# Editing a minibinder against a YlxR domain-containing protein

Our target was a YlxR domain-containing protein from Micrococcales.

Target sequence: MSEAAPAGPVRMCVGCRGRDARSTLLRVVVIAREGSPSLVIDRARCLPGRGAWVHARVECVDLAVRRKAFGRALRATIGLDPAEVREQIVKLAVQEQLDTGAEGVGR

Starting binder: PPYEALLSRINPGKIEKEMGKEAFKRLLSLIEKFYRTKNPDYRDEIYDLIDMYPLSSKRMNEIDRLVDEIENQ

Computed backbone of the complex, before any changes:
Amino acid sequence: MSEAAPAGPVRMCVGCRGRDARSTLLRVVVIAREGSPSLVIDRARCLPGRGAWVHARVECVDLAVRRKAFGRALRATIGLDPAEVREQIVKLAVQEQLDTGAEGVGR
Amino acid sequence: PPYEALLSRINPGKIEKEMGKEAFKRLLSLIEKFYRTKNPDYRDEIYDLIDMYPLSSKRMNEIDRLVDEIENQ
Repeated sequence: MSEAAPAGPVRMCVGCRGRDARSTLLRVVVIAREGSPSLVIDRARCLPGRGAWVHARVECVDLAVRRKAFGRALRATIGLDPAEVREQIVKLAVQEQLDTGAEGVGR
Repeated sequence: PPYEALLSRINPGKIEKEMGKEAFKRLLSLIEKFYRTKNPDYRDEIYDLIDMYPLSSKRMNEIDRLVDEIENQ
């Protein structure tokens, strides 16, 4: 009654712990690369295994790293390198600011 | 492997005890849909559901293995 129901499933961001529609979050998974586990963004939501969900914001990735939330959510026992995920989220955040704030930054 | 053999990878009695009959019935329905369609939305719903309950690590590992087996078919 107080708020509109989200269209579709709701997930919790592992960084800020805020709940949001699945469509506003990125799915992050663990893959094996050259024998090492790596975190990657699964944009098509088609990669196998357990996923963790995070806002496409650098702050949320950094919170998740600090809280070791990716390892907990993905049930990984070895440390995970978030660099590639962070880099891609930085690119997404920059692109969104350019698209929405054509006159500049300020958000 | 056939669906019944995949279900032997989990301990249904203990999972049901840990999440309750209604949630377990929902879990089985999602597992079957995932098995038949391979649609990853069902896999994500499985994890969304089980993460709402205090399943033990052993039960979670069983489910992780079952999901992995479905995905490798």

Every structure here came from a model, and every effect on binding was predicted from those structures rather than measured.

## The binder's fourth and fifth helices

The first candidate paired Asp51 to Asn, in the binder's helix 4, with Glu71 to Ile, in helix 5. It showed poorer predicted binding than the parent sequence, our best design at any given point. Asp51 had formed a salt bridge with the target's Arg50, while Glu71 had rested against the target's Pro48 and hydrogen-bonded to the backbone of its Gly49. The variant could not be placed reliably on the target. Each edit removed a negative charge, and we could not tell which mattered.

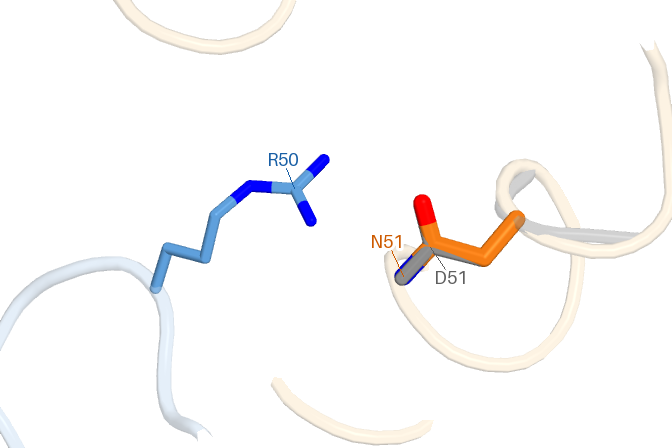
Asp51 to Asn near the target's Arg50, laid onto the parent's pose, with the old side chain in gray, the new one in orange and target residues in blue. Only one of the repeated predictions is pictured each time, with dashes for its possible hydrogen bonds; a bond that most other predictions lack is treated as absent in the text.

Next came Glu45 to Asp, in helix 4, which was classed as strongly affinity-enhancing in the prediction. The glutamate had only grazed the target's Arg11, but the aspartate made a salt bridge with it. Notice that the charge stayed the same. A side chain shorter by one carbon probably put the carboxylate where the arginine could meet it, with less flexibility to give up. This became the parent sequence.

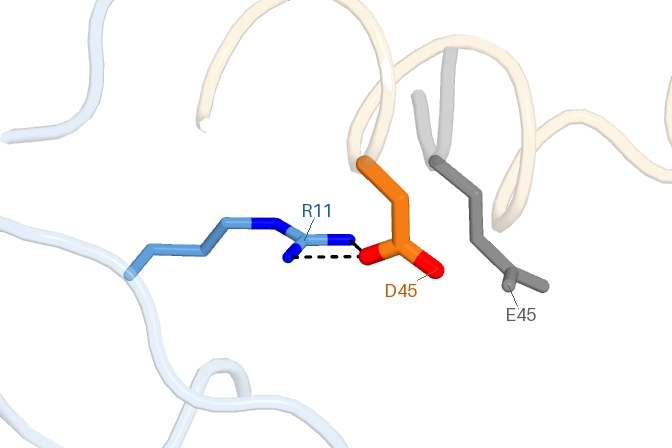
Glu45 to Asp beside the target's Arg11.

Against the target, the Met60 to Thr variant was predicted to perform worse than the parent sequence. This helix 5 methionine had leaned on the target's Arg75, and threonine did too, so the contacts alone did not explain the drop. A short, branched residue may cover the arginine less well, and threonine generally suits a helix less than methionine does. Met60 stayed.

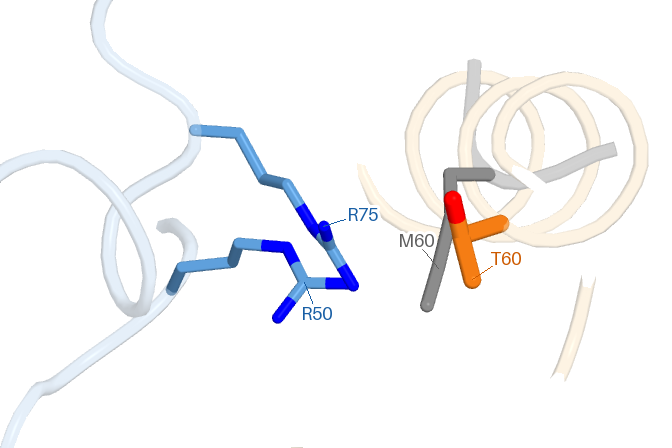
Met60 to Thr, with the target's Arg50 and Arg75.

The Ser57 to Ile variant, also in helix 5, showed poorer modelled binding. Serine had just brushed the target's Arg75, and isoleucine held no consistent contact with the target at all. The edit seems to have added a greasy side chain without finding it a partner, though so small a change in contacts leaves the cause uncertain. We kept the serine.

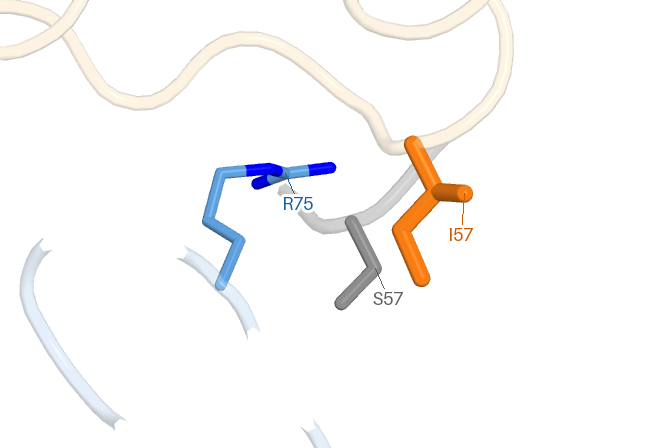
Ser57 to Ile near the target's Arg75.

## Facing the target's strands and loops

Back in helix 4, Asp44 to Glu was classed as strongly affinity-reducing in the prediction. Asp44 had made a salt bridge with the target's Arg27 and lain against its Trp53, both of them strand residues. With glutamate, the model found no dependable arrangement of the complex. Since the charge was unchanged, the likely trouble was the extra length in a closely fitted spot. Asp44 stayed.

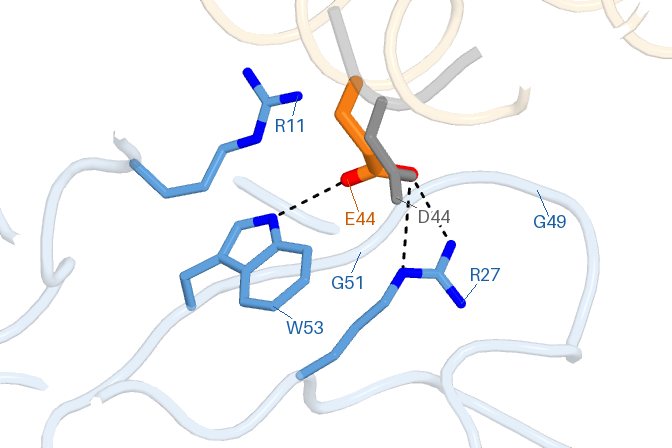
Asp44 to Glu among the target's Arg11, Arg27, Gly49, Gly51 and Trp53.

The Glu71 to Gln variant was predicted to perform better against the target than the parent sequence. Glutamine kept the contact with the target's Pro48, but its backbone hydrogen bond went to Cys46 in place of Gly49. An amide can donate a hydrogen bond to a backbone carbonyl, which a charged carboxylate cannot, and that may suit this loop.

The rest of the interface shifted too. The binder's Asp41 and Tyr47 settled against the target's Pro9 and Gly49, respectively, and its Arg43 bonded to the backbone of the target's Arg45. Meanwhile the binder's Met60 eased off the target's Arg75, and its Asp64 lost its salt bridges to Arg50 and Arg75. The gain may therefore reflect a broader reseating. We carried Gln71 forward.

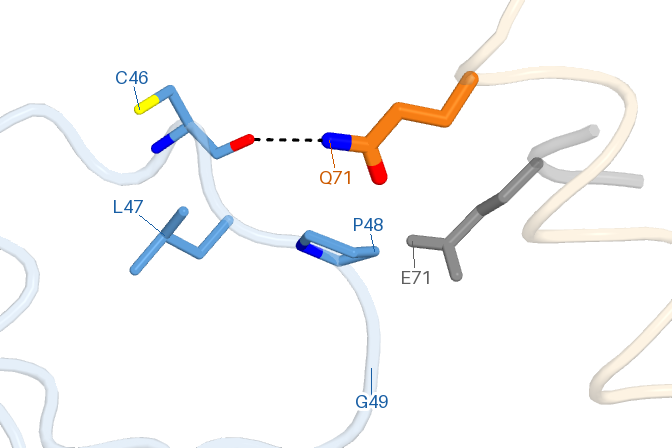
Glu71 to Gln beside the target's Cys46, Leu47, Pro48 and Gly49.

## Helix 4 and the target's arginines

The Asp51 to Asn variant, now with no accompanying edit, showed much poorer predicted binding. In this parent, Asp51 had formed salt bridges with the target's Arg50 and Arg75, and the variant had no trustworthy pose. Asparagine is nearly the same size and shape as aspartate, so the comparison pointed to the negative charge as the thing this position needed. The aspartate remained.

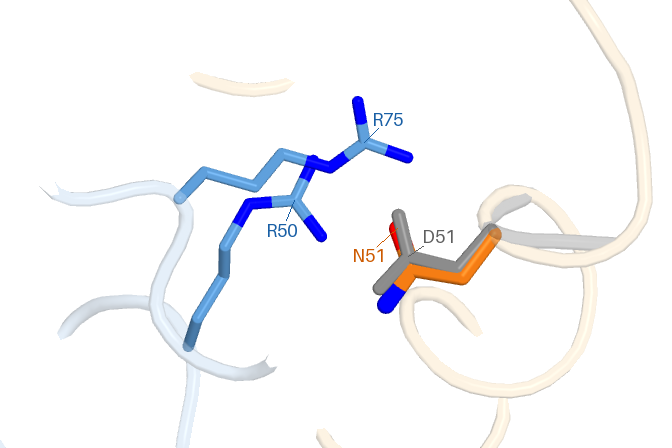
Asp51 to Asn, laid onto the parent's pose, with the target's Arg50 and Arg75.

The same swap one turn away, Asp48 to Asn, was classed as affinity-reducing in the prediction. Asparagine still touched the target's Arg11, but the salt bridge was gone. The binder's Asp41 also lost its contacts with the target's Pro9 and Arg11, and its Tyr47 left Gly49. New contacts formed from the binder's Asp44, Asn61 and Asp64 to the target's Arg27, Arg75 and Arg50, respectively, but apparently did not make up for the losses. We kept Asp48.

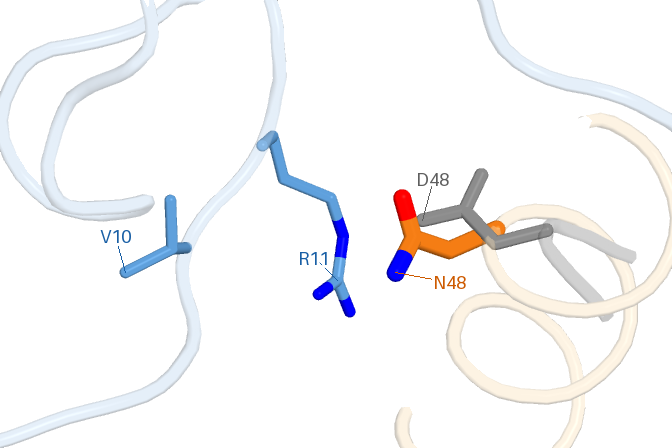
Asp48 to Asn beside the target's Val10 and Arg11.

Then came Asp44 to Trp together with Asp45 to Tyr, a candidate predicted to perform far worse than the parent sequence. Those aspartates had paired with the target's Arg27 and Arg11, and with rings in their place no convincing complex emerged. Aromatic rings can stack against arginine, but here they removed charge and added considerable bulk. That fitted the idea of limited room at position 44, although neither edit could be blamed separately. Both were dropped.

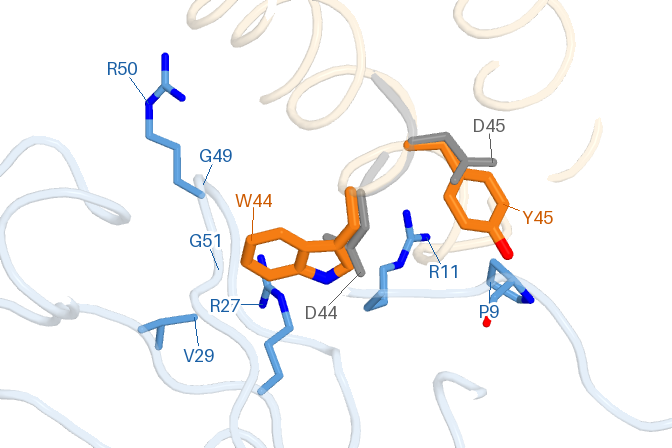
Asp44 to Trp and Asp45 to Tyr, laid onto the parent's pose, with the target's Pro9, Arg11, Arg27 and Gly49 among the residues drawn.

The variant combining Asp48 to Tyr with Asp51 to Trp showed much poorer computed binding. The parent's Asp48 had paired with the target's Arg11, and its Asp51 with Arg50 and Arg75. The variant's placement was too uncertain for us to read new contacts. Losing the charge at either position had already been costly, so the same loss plausibly contributed here, whatever the bulk did. The parent sequence stood.

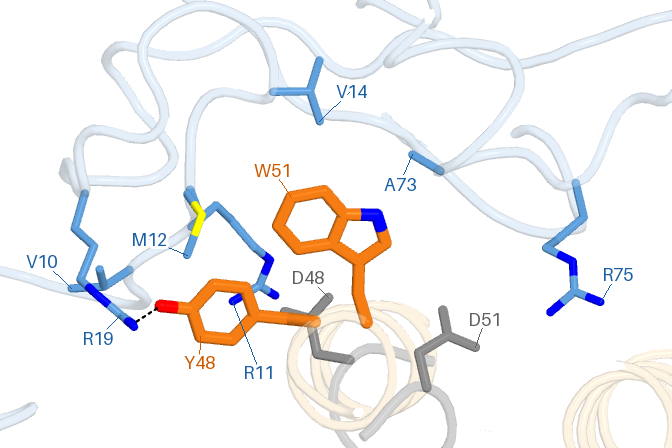
Asp48 to Tyr and Asp51 to Trp, with the target's Arg11, Arg19, Ala73 and Arg75 among the residues drawn.

## Helix 5 and the target loop around Arg50

Met60 to Tyr, combined with Gln71 to Ile, was classed as strongly affinity-reducing in the prediction. By now Met60 only skimmed the target's Arg50 and Arg75, while Gln71 bonded to the backbone of its Cys46 and sat against Pro48. The model could not settle on a pose for the variant. Isoleucine has no side-chain group for that hydrogen bond, but it never appeared alone, and the tyrosine could also have been responsible. Neither edit was kept.

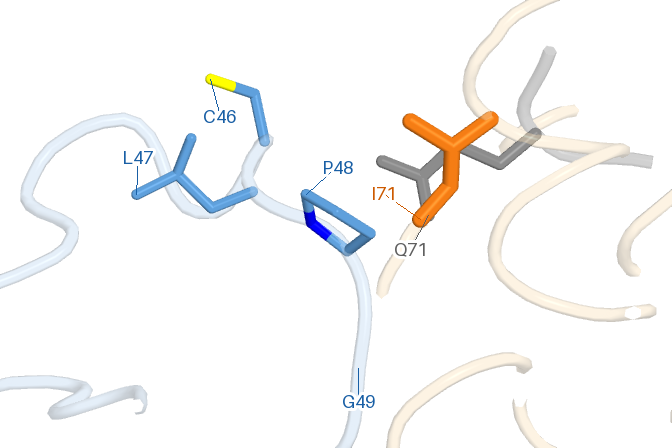
Gln71 to Ile near the target's Cys46, Leu47, Pro48 and Gly49.

Against the target, the Asp64 to Glu variant was predicted to outperform the parent sequence. Asp64 had been without a stable partner since Gln71 came in, and glutamate restored a salt bridge to the target's Arg50. Compare this with position 45, where the shorter acid was favored. Here the extra carbon probably supplied the reach that helix 5 needed. Glu64 joined the parent sequence.

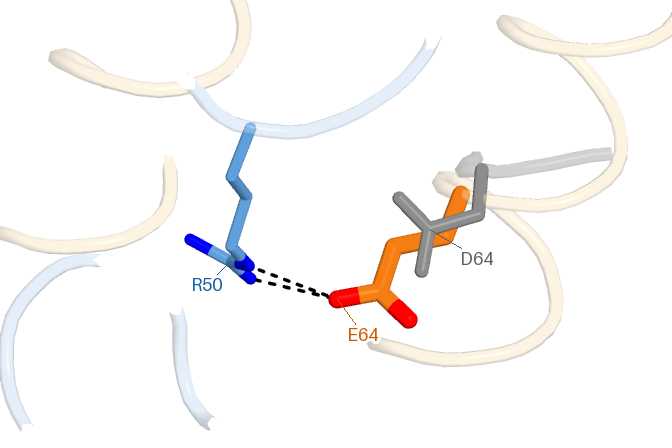
Asp64 to Glu beside the target's Arg50.

## Across the binding face

Asp44 to Glu came up again on this updated parent, and the variant showed much poorer predicted binding. This time we had a pose to inspect. Glutamate kept the salt bridge with the target's Arg27 and the contact with Trp53, and also pressed against Arg27, while the binder's Pro40 came away from the target's Arg45. Those changes hardly explained so large a drop. The longer side chain may have nudged helix 4 out of its best seating, so a surviving salt bridge was no guarantee of a good fit. Asp44 stayed.

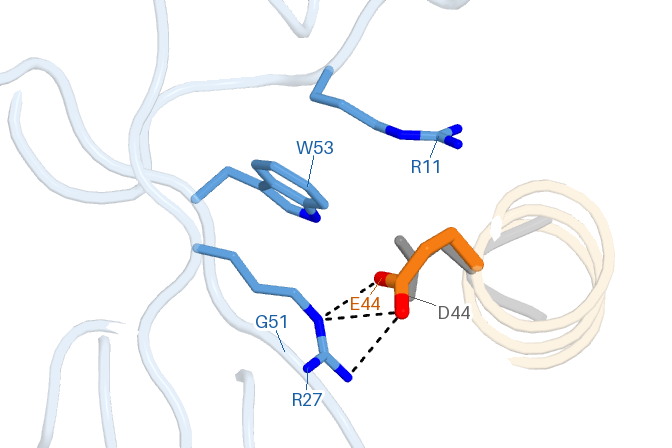
Asp44 to Glu with the target's Arg11, Arg27, Gly51 and Trp53.

Asp68 to Arg, in helix 5, was classed as roughly affinity-neutral in the prediction. Aspartate had made only glancing contact with the target's Pro48 and Gly49, and arginine lay against Pro48. Reversing the charge was probably tolerated because the aspartate had no salt bridge with the target to lose. With no clear gain, we kept Asp68.

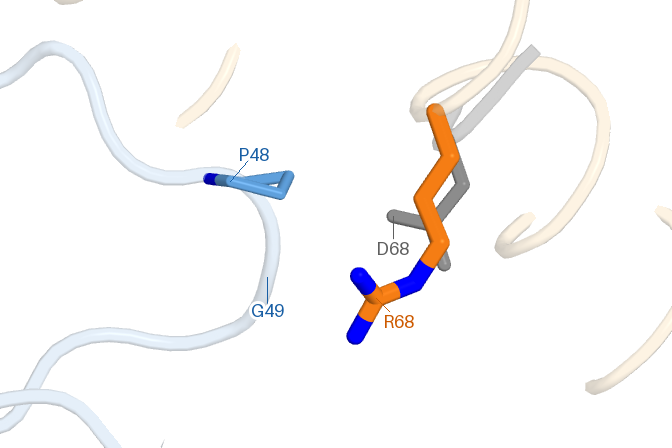
Asp68 to Arg near the target's Pro48 and Gly49.

The candidate with Asp41 to Gln and Arg43 to Met, both in helix 4, was predicted to perform far worse than the parent sequence. Asp41 had touched the target's Pro9, shared a backbone hydrogen bond with Arg11, and formed salt bridges with Arg22 and Arg45. The binder's Arg43 had bonded to the backbone of the target's Arg45 and Leu47, despite sitting near the like charge of Arg27. No reliable pose survived the edits. Any relief from that repulsion was presumably outweighed by the lost polar interactions, though we could not apportion the damage. Both edits were discarded.

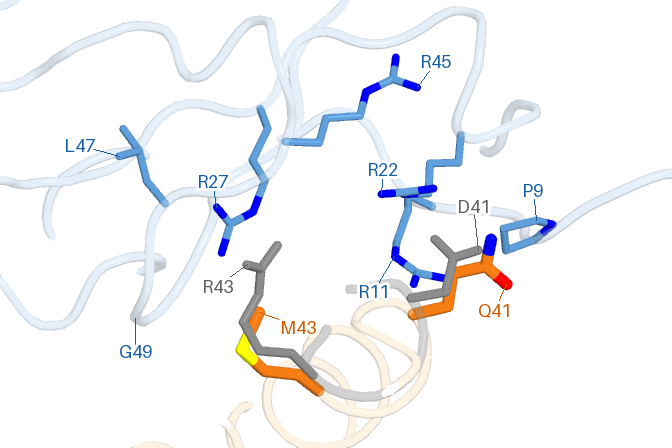
Asp41 to Gln and Arg43 to Met, with the target's Arg22, Arg27, Arg45 and Leu47 among the residues drawn.

The variant carrying Arg9 to Met, in helix 1, and Tyr47 to Gln, in helix 4, showed better predicted binding. Position 9 had no lasting contact with the target before or after. Tyr47 had lain on the target's Gly49 and Arg50; glutamine stayed against Arg50 and hydrogen-bonded to the backbone of Gly51.

Elsewhere, the binder's Glu64 nestled against the target's Arg50 and gained a salt bridge to Arg75, and its Asp68 bonded to the backbone of Gly49. The binder's Arg43 lost its bond to the target's Leu47, and its Asp51 lost the bridge to Arg75. A slimmer, polar residue at 47 may have fitted the loop better, but removing the positive charge at 9 could also have helped against so arginine-rich a partner. Both edits were carried forward, with the credit unresolved.

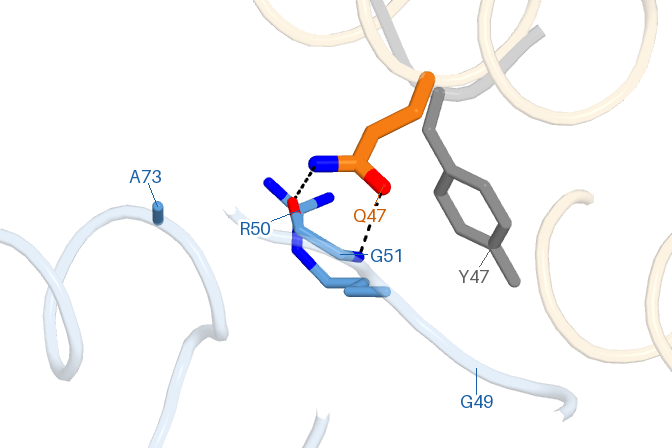
Tyr47 to Gln with the target's Gly49, Arg50, Gly51 and Ala73.

## The whole interface

That candidate was the best overall, with a confidently modelled interface and far better predicted binding than the start. It carried Arg9 to Met, Glu45 to Asp, Tyr47 to Gln, Asp64 to Glu and Glu71 to Gln.

Final binder: PPYEALLSMINPGKIEKEMGKEAFKRLLSLIEKFYRTKNPDYRDDIQDLIDMYPLSSKRMNEIERLVDEIQNQ

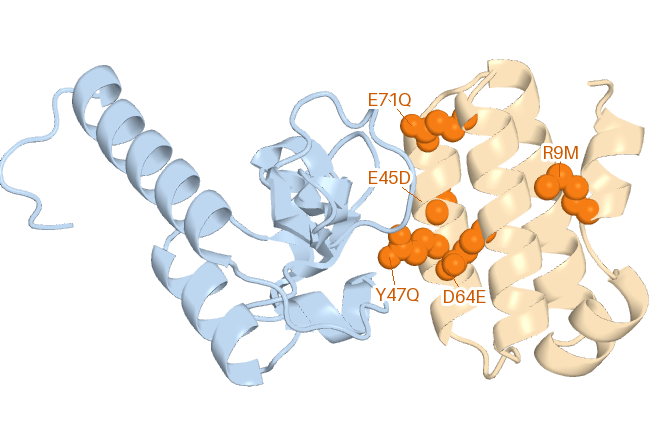
The final complex, with the target in pale blue, the binder in pale orange and the side chains that differ from the start as orange spheres.

So what did this target want? Above all, the predictions favored acids along the binder's helix 4, facing the target's arginines: Asp41 toward Arg22 and Arg45, Asp44 toward Arg27, Asp45 and Asp48 toward Arg11, and Asp51 toward Arg50. Length mattered as well as charge. Aspartate was preferred at 44 and 45, and glutamate at 64, where helix 5 reached for the target's Arg50 and Arg75.

Along the target loop from Arg45 to Gly51, the favored design offered side chains that could hydrogen-bond to backbone: Arg43, Gln47, Asp68 and Gln71. Of these, only Gln71 was shown to help as a single edit, and position 68 also accepted arginine. The predictions argued against neutralizing Asp48 or Asp51, lengthening Asp44, replacing pairs of helix 4 acids with aromatic rings, or putting isoleucine at 57 or threonine at 60. They favored a polar binding face, with each acid the right length to meet its arginine.